Antibody variants against a cyanobacterial CdiI domain

A helix-borne phenylalanine, with a glycine-rich strand and several acidic side chains nearby, marked the site for this antibody Fv on a CdiI immunity protein domain-containing protein from Cyanobacteriota. Every structure and outcome here came from computer prediction, with nothing measured at the bench.

Target: MTAFLEAFWHGEGIGDGGDLEEALQAYVEVKPDDDDWPAACAAEGAEPRIERFASFEAYLDNEDALEVIPVSAQMIVDALAQRSA

Starting Fv: VH: EVQLLESGGGLVQPGGSLRLSCAASGFTFRLYYMSWVRQAPGKGLEWVSSISRRGSFTYYADSVKGRFTISRDNSKNTLYLQMNSLRAEDTAVYYCARISFSGPPRGMIFDVWGQGTTVTVSS VL: QAVLTQPASLSASPGASASLTCTLRSGISVGSKHIYWYQQKPGSPPQYLLRYYSDSDKQQGSGVPSRFSGSKDASANAGILLISGLQSEDEADYYCMIWHDNSHVFGGGTKLTVL

This is the structural model for those sequences.
Amino acid sequence: MTAFLEAFWHGEGIGDGGDLEEALQAYVEVKPDDDDWPAACAAEGAEPRIERFASFEAYLDNEDALEVIPVSAQMIVDALAQRSA
Amino acid sequence: EVQLLESGGGLVQPGGSLRLSCAASGFTFRLYYMSWVRQAPGKGLEWVSSISRRGSFTYYADSVKGRFTISRDNSKNTLYLQMNSLRAEDTAVYYCARISFSGPPRGMIFDVWGQGTTVTVSS
Amino acid sequence: QAVLTQPASLSASPGASASLTCTLRSGISVGSKHIYWYQQKPGSPPQYLLRYYSDSDKQQGSGVPSRFSGSKDASANAGILLISGLQSEDEADYYCMIWHDNSHVFGGGTKLTVL
């Protein structure tokens, strides 16, 4: 799968990946100090989401995202647990 | 102040290897695509390679595919270029460049450049 | 044939205008491409100037004077960098660039001399 996914946090692109699990790791790199993901995700302006594109080339060619995936605190926690396992 | 500082250039024989580094400061490194662009003596600019924010996506000029590897360490704010099987035509100043996403299309603008590091491949 | 062709040199007088061309190879339409321009002074790295796609879709680099502007000449299949009110500090090498075939492709550069 050669899809391109971009993760957003507070209106900015913060990372990317070739699938959902990889893109979710971007949130680990901006981890809140107290590890309170529900509060961090609910914070005003945070609006975490992942946009999926057909390919990296499609993304660079300014094509529309195929899908916009809202990101929940639970999705981030699940992704972190899989990385540890 | 936004800065990029390249290092690791030098004199090497054909077939040799070098690893270039680019130290980034004054901005949140992990949020930017990064690029290497080179310039042979008295010649124009040639794009070499680019890397996405987390390194999941890399792409290369045809002239360096299979010989050069771009990588990054976001915990050290450092971009790398591993250059193997070096040839005389790889002789150039190598610039580290930050990719801006200001305006479409995405990821196309080299908005901050380092001062460059010189690689000389001499037989 | 090179993907982008720029004249090697161009001269113009202080206060005049210079029109720098960036011609795309046959088979690549200028109308479908964002054209990026960079300035490089001797001994220095390049600096981003501007991007042009259309009059409603363009972007000036931070701190770049408005006397620098982009356009296209569709009949010549070329991107154009116009520098009006030329000043001595505009003497530099100028590169165009496009995204093509999964690559950032630069032109060969034009050396602008301000006489």

H: and L: mark the antibody's heavy and light chains, and residues without a prefix, such as that phenylalanine, F56, belong to the target. Numbering is sequential along each chain. Each candidate was made from, and compared with, the best design so far, called the parent.

The first candidate was H:R54→K + H:F57→L + H:P104→H. In CDR-H2, H:R54 had formed a salt bridge with E29 while H:F57 lay against F4, G17, G18 and F56; in CDR-H3, H:P104 had grazed N62. Predicted binding was reduced. The complex could not be modelled reliably, so no single mutation could be blamed.

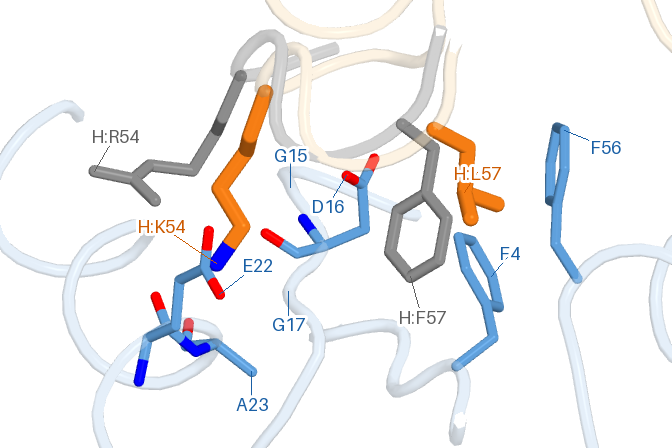
H:R54→K and H:F57→L overlaid on the parent's pose near F4, E22 and F56, with old side chains gray, new ones orange and target residues blue. Throughout, dashed lines are the polar contacts of just the one model drawn; the text counts only contacts that most of the models share.

In H:R30→L + H:S56→G + H:F101→L, the old arginine had brushed I14 and V30, the serine had hydrogen-bonded to E22, and the phenylalanine had rested on Y59. This left predicted binding essentially unchanged. The pose shifted and the serine's bond disappeared, but H:L101 reached both F56 and Y59, and H:Y33 bonded to D16. Gains may have offset losses.

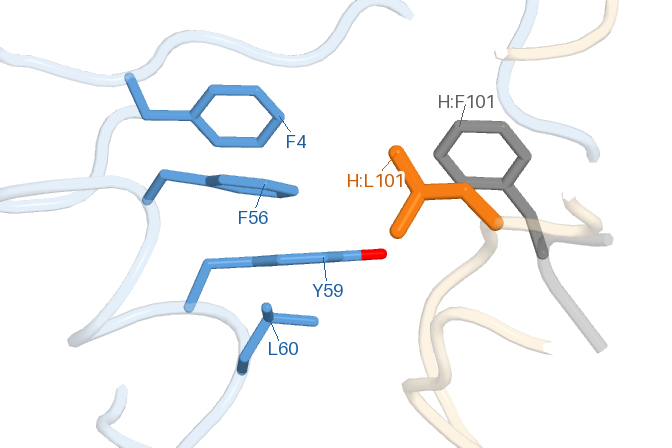
H:F101→L beside F56, Y59 and L60, with the parent overlaid on the new pose.

H:R30→F + H:R53→H + H:F57→L altered the light contact with I14 and V30, the ring against F4 and F56, and H:R53, which had paired with E6 and run along G13 and G15. The combination was computed to be unfavorable. No dependable pose emerged, though losing the salt bridge or the ring could have contributed.

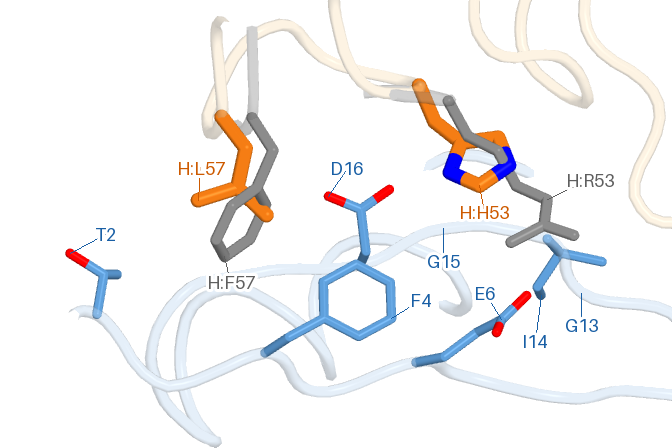
H:R53→H and H:F57→L near F4, E6 and G13 through D16.

H:Y59→R replaced a CDR-H2 tyrosine that had leaned on F56. Predicted binding stayed about the same. The arginine also leaned on F56, suggesting that its long hydrocarbon stem could stand in for the ring.

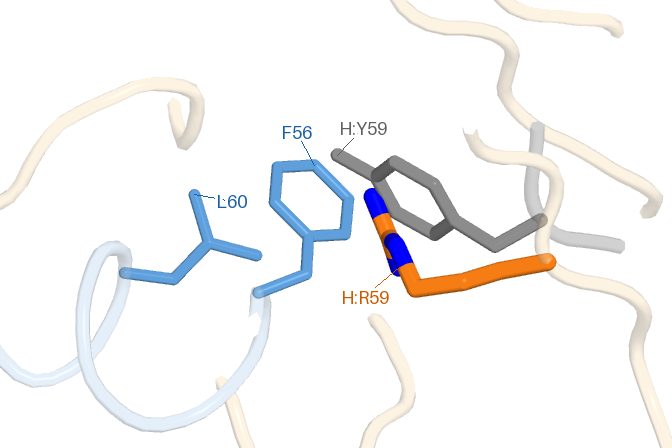
H:Y59→R next to F56 and L60.

Next came H:L31→F + H:F57→L + L:N102→D, at positions that had touched I14, the F4/F56 patch and E57, respectively. Predicted binding was reduced, and the binding geometry was uncertain. Aspartate near E57 might have been repelled. H:F57→L was also a recurring suspect, although it was never tested alone.

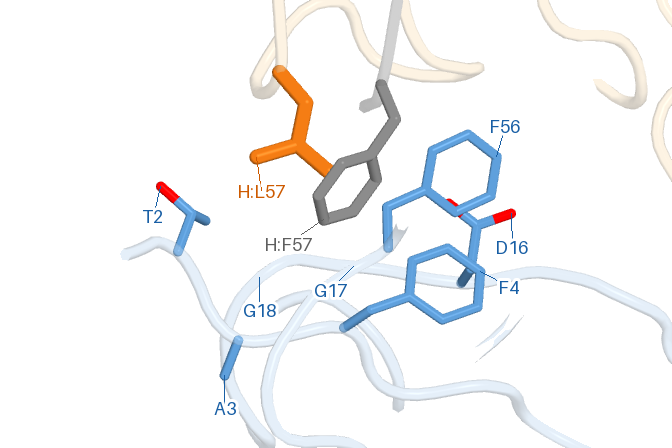
H:F57→L among F4, G17, G18 and F56.

H:R30→K + H:Y59→W + H:F101→W changed the arginine skimming I14 and V30 and the rings lying on F56 and Y59. The set was computed to be unfavorable. Two tryptophans may have crowded the helix, but without a trustworthy pose that remained a guess.

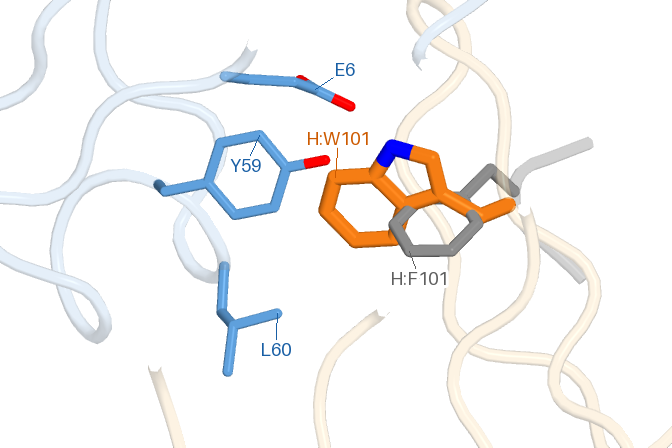
H:F101→W overlaid on the parent's pose near E6, Y59 and L60.

H:M108→Y exchanged a CDR-H3 methionine that had sat against L60. The result was reduced predicted binding. The antibody could not be placed with confidence; perhaps a rigid, bulky ring did not fit where a flexible chain had.

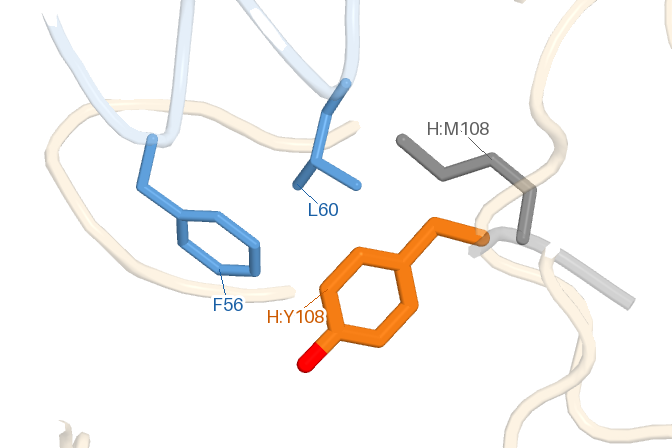
H:M108→Y beside F56 and L60.

H:Y33→F removed the hydroxyl from a CDR-H1 ring that had contacted F56. Predicted binding was greatly improved, and this candidate became the parent. The ring now met Y59 as well, and H:R53 settled against D16, although H:R54 lost some packing. Burying a hydroxyl costs energy unless it finds a good partner, so phenylalanine probably suited this aromatic patch better.

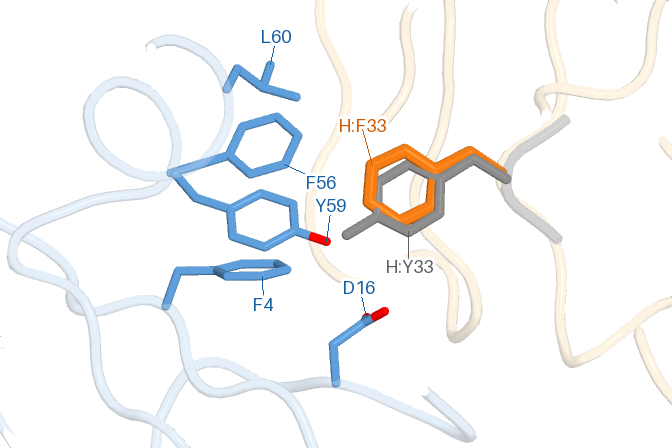
H:Y33→F with D16, F56 and Y59.

H:S56→N + H:F57→W + H:R106→V involved the serine bonded to E22, the ring on the F4/F56 patch, and a CDR-H3 arginine that had lain across F53 and Y59 while bonding to the backbone of Y59 and E63. It was computed to be strongly unfavorable. Tryptophan kept most of the ring's contacts, but asparagine only grazed E22 and valine retained just the Y59 packing. The lost hydrogen bonds were a plausible cause.

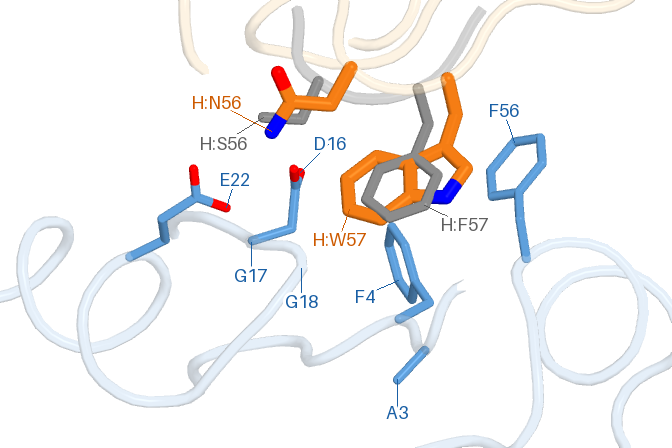
H:F57→W and H:S56→N near F4, E22 and F56.

In H:S52→Y + H:F57→V + H:R106→Y, the same ring and arginine changed along with a serine that had lightly touched D16. Predicted binding was sharply reduced. With no reliable model of the complex, contacts could not explain the result.

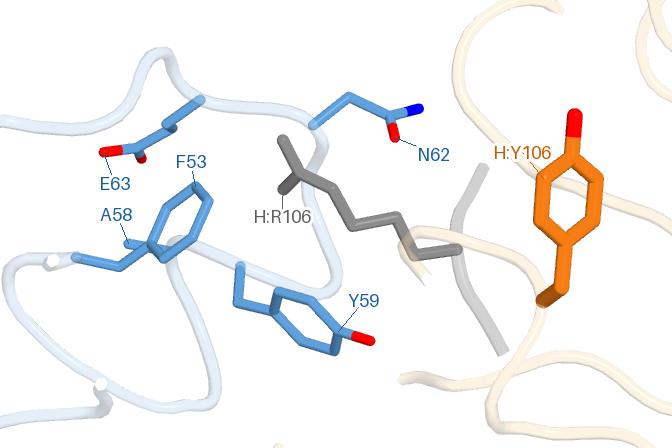
H:R106→Y near F53, Y59 and E63.

H:R106→Q + H:M108→I + L:S103→R replaced the arginine on F53 and Y59, the methionine on L60, and a serine with no consistent target contact. These mutations were computed to be highly unfavorable together. Glutamine merely brushed Y59 and N62, isoleucine hardly reached L60, and the new arginine found no partner. Small gains by CDR-L3 apparently could not make up for the loosened CDR-H3.

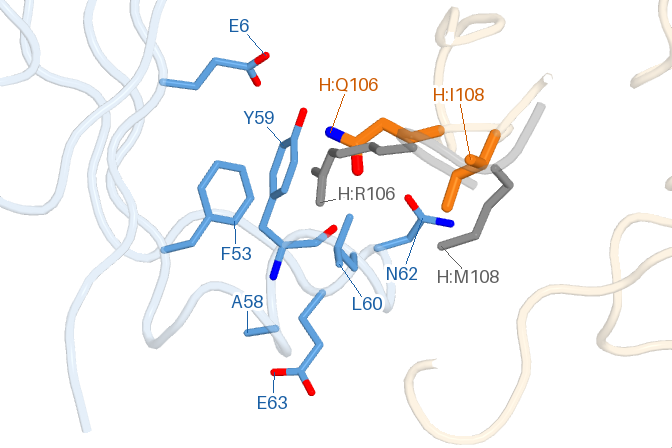
H:R106→Q and H:M108→I with F53, Y59, L60 and N62.

H:M108→S shortened the side chain against L60 on its own. Predicted binding was practically unchanged. Serine made no lasting contact and H:F101 came off Y59, so both interactions seemed dispensable. That pointed toward H:R106→Q as the likelier problem in the preceding candidate.

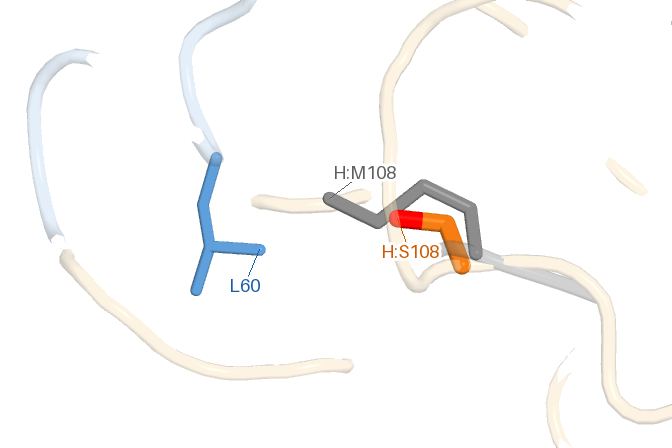
H:M108→S beside L60.

H:P105→Q + H:R106→Q + H:M108→D changed a proline that had rested on N62, plus the same arginine and methionine. A large reduction in predicted binding followed. H:Q105 spread over F53, Y59 and N62, but H:Q106 lacked the backbone bonds and H:D108 engaged nothing steadily. Extra packing presumably could not replace the arginine, and a more negative loop may have suited this acidic target poorly.

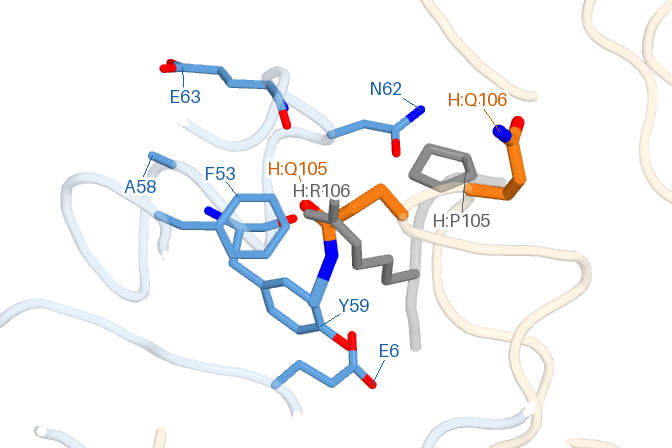
H:P105→Q and H:R106→Q near F53, Y59 and N62, with the parent overlaid on the new pose.

H:R53→Q neutralized an arginine that, in this parent, had formed salt bridges with E6 and D16 and covered G13 and G15. It was computed to be very unfavorable. Glutamine still touched G15 and made hydrogen bonds along the strand, but the salt bridges vanished, as did the bond from H:S56 to E22. Lost charge, reduced coverage or both could have been responsible.

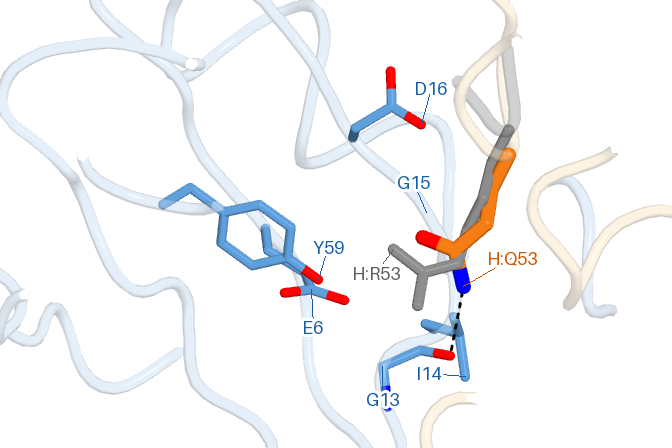
H:R53→Q with E6 and G13 through D16.

H:R53→Y + H:T58→S + L:W99→E changed that same arginine, a threonine with no stable contact, and a CDR-L3 tryptophan that had touched L60 and bonded to D61. Predicted binding was improved, making this the new parent. Tyrosine hydrogen-bonded to E6 and lay along G13 through D16, while H:S58 brushed F56 and L:E99 had no regular partner. Elsewhere, H:R30 gained a bond to the E29 backbone, and H:R106 let go of F53 and E63. A flat ring over the glycines may have compensated for the missing charge, but the credit could not be divided among the mutations.

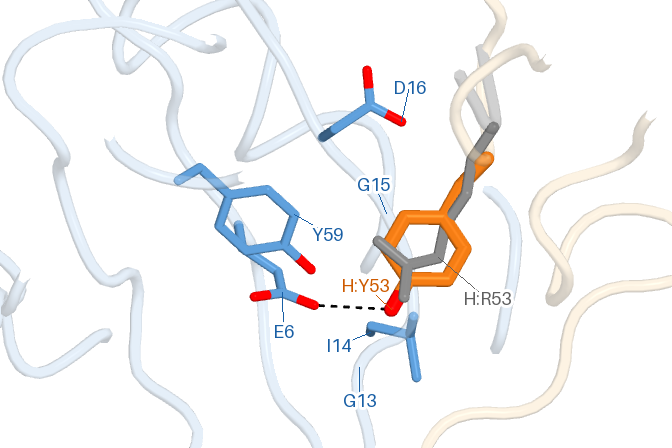
H:R53→Y with E6 and G13 through D16.

That candidate was the best overall. It carried H:Y33→F + H:R53→Y + H:T58→S + L:W99→E, with a confidently modelled interface and predicted binding greatly improved over the start.

Final Fv: VH: EVQLLESGGGLVQPGGSLRLSCAASGFTFRLYFMSWVRQAPGKGLEWVSSISYRGSFSYYADSVKGRFTISRDNSKNTLYLQMNSLRAEDTAVYYCARISFSGPPRGMIFDVWGQGTTVTVSS VL: QAVLTQPASLSASPGASASLTCTLRSGISVGSKHIYWYQQKPGSPPQYLLRYYSDSDKQQGSGVPSRFSGSKDASANAGILLISGLQSEDEADYYCMIEHDNSHVFGGGTKLTVL

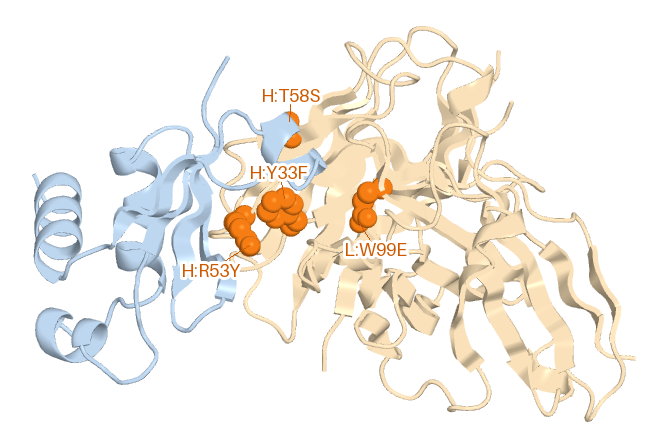
The final complex, with the target pale blue, the antibody pale orange and side chains that differ from the start as orange spheres.

Overall, the predictions favored nonpolar rings around F56. The clearest case was phenylalanine at H:33, against F56 and Y59. H:F57 also looked worth keeping, since every candidate that replaced it fared worse, though always with other mutations present. Along the glycine-rich strand, they favored a large H:53 side chain able to reach E6, with tyrosine or arginine serving where glutamine did not.

Polar contacts surrounded this core: small hydroxyl side chains at H:52 and H:56 for D16 and E22, arginine at H:54 for E29, arginine at H:106 for the Y59 backbone and N62, and asparagine at L:102 for E57 and D61. There was room for arginine at H:59 and serine at H:108. The predictions argued against restoring the hydroxyl at H:33, placing tyrosine at H:108 and, on the evidence of combined mutations only, giving up the arginine at H:106.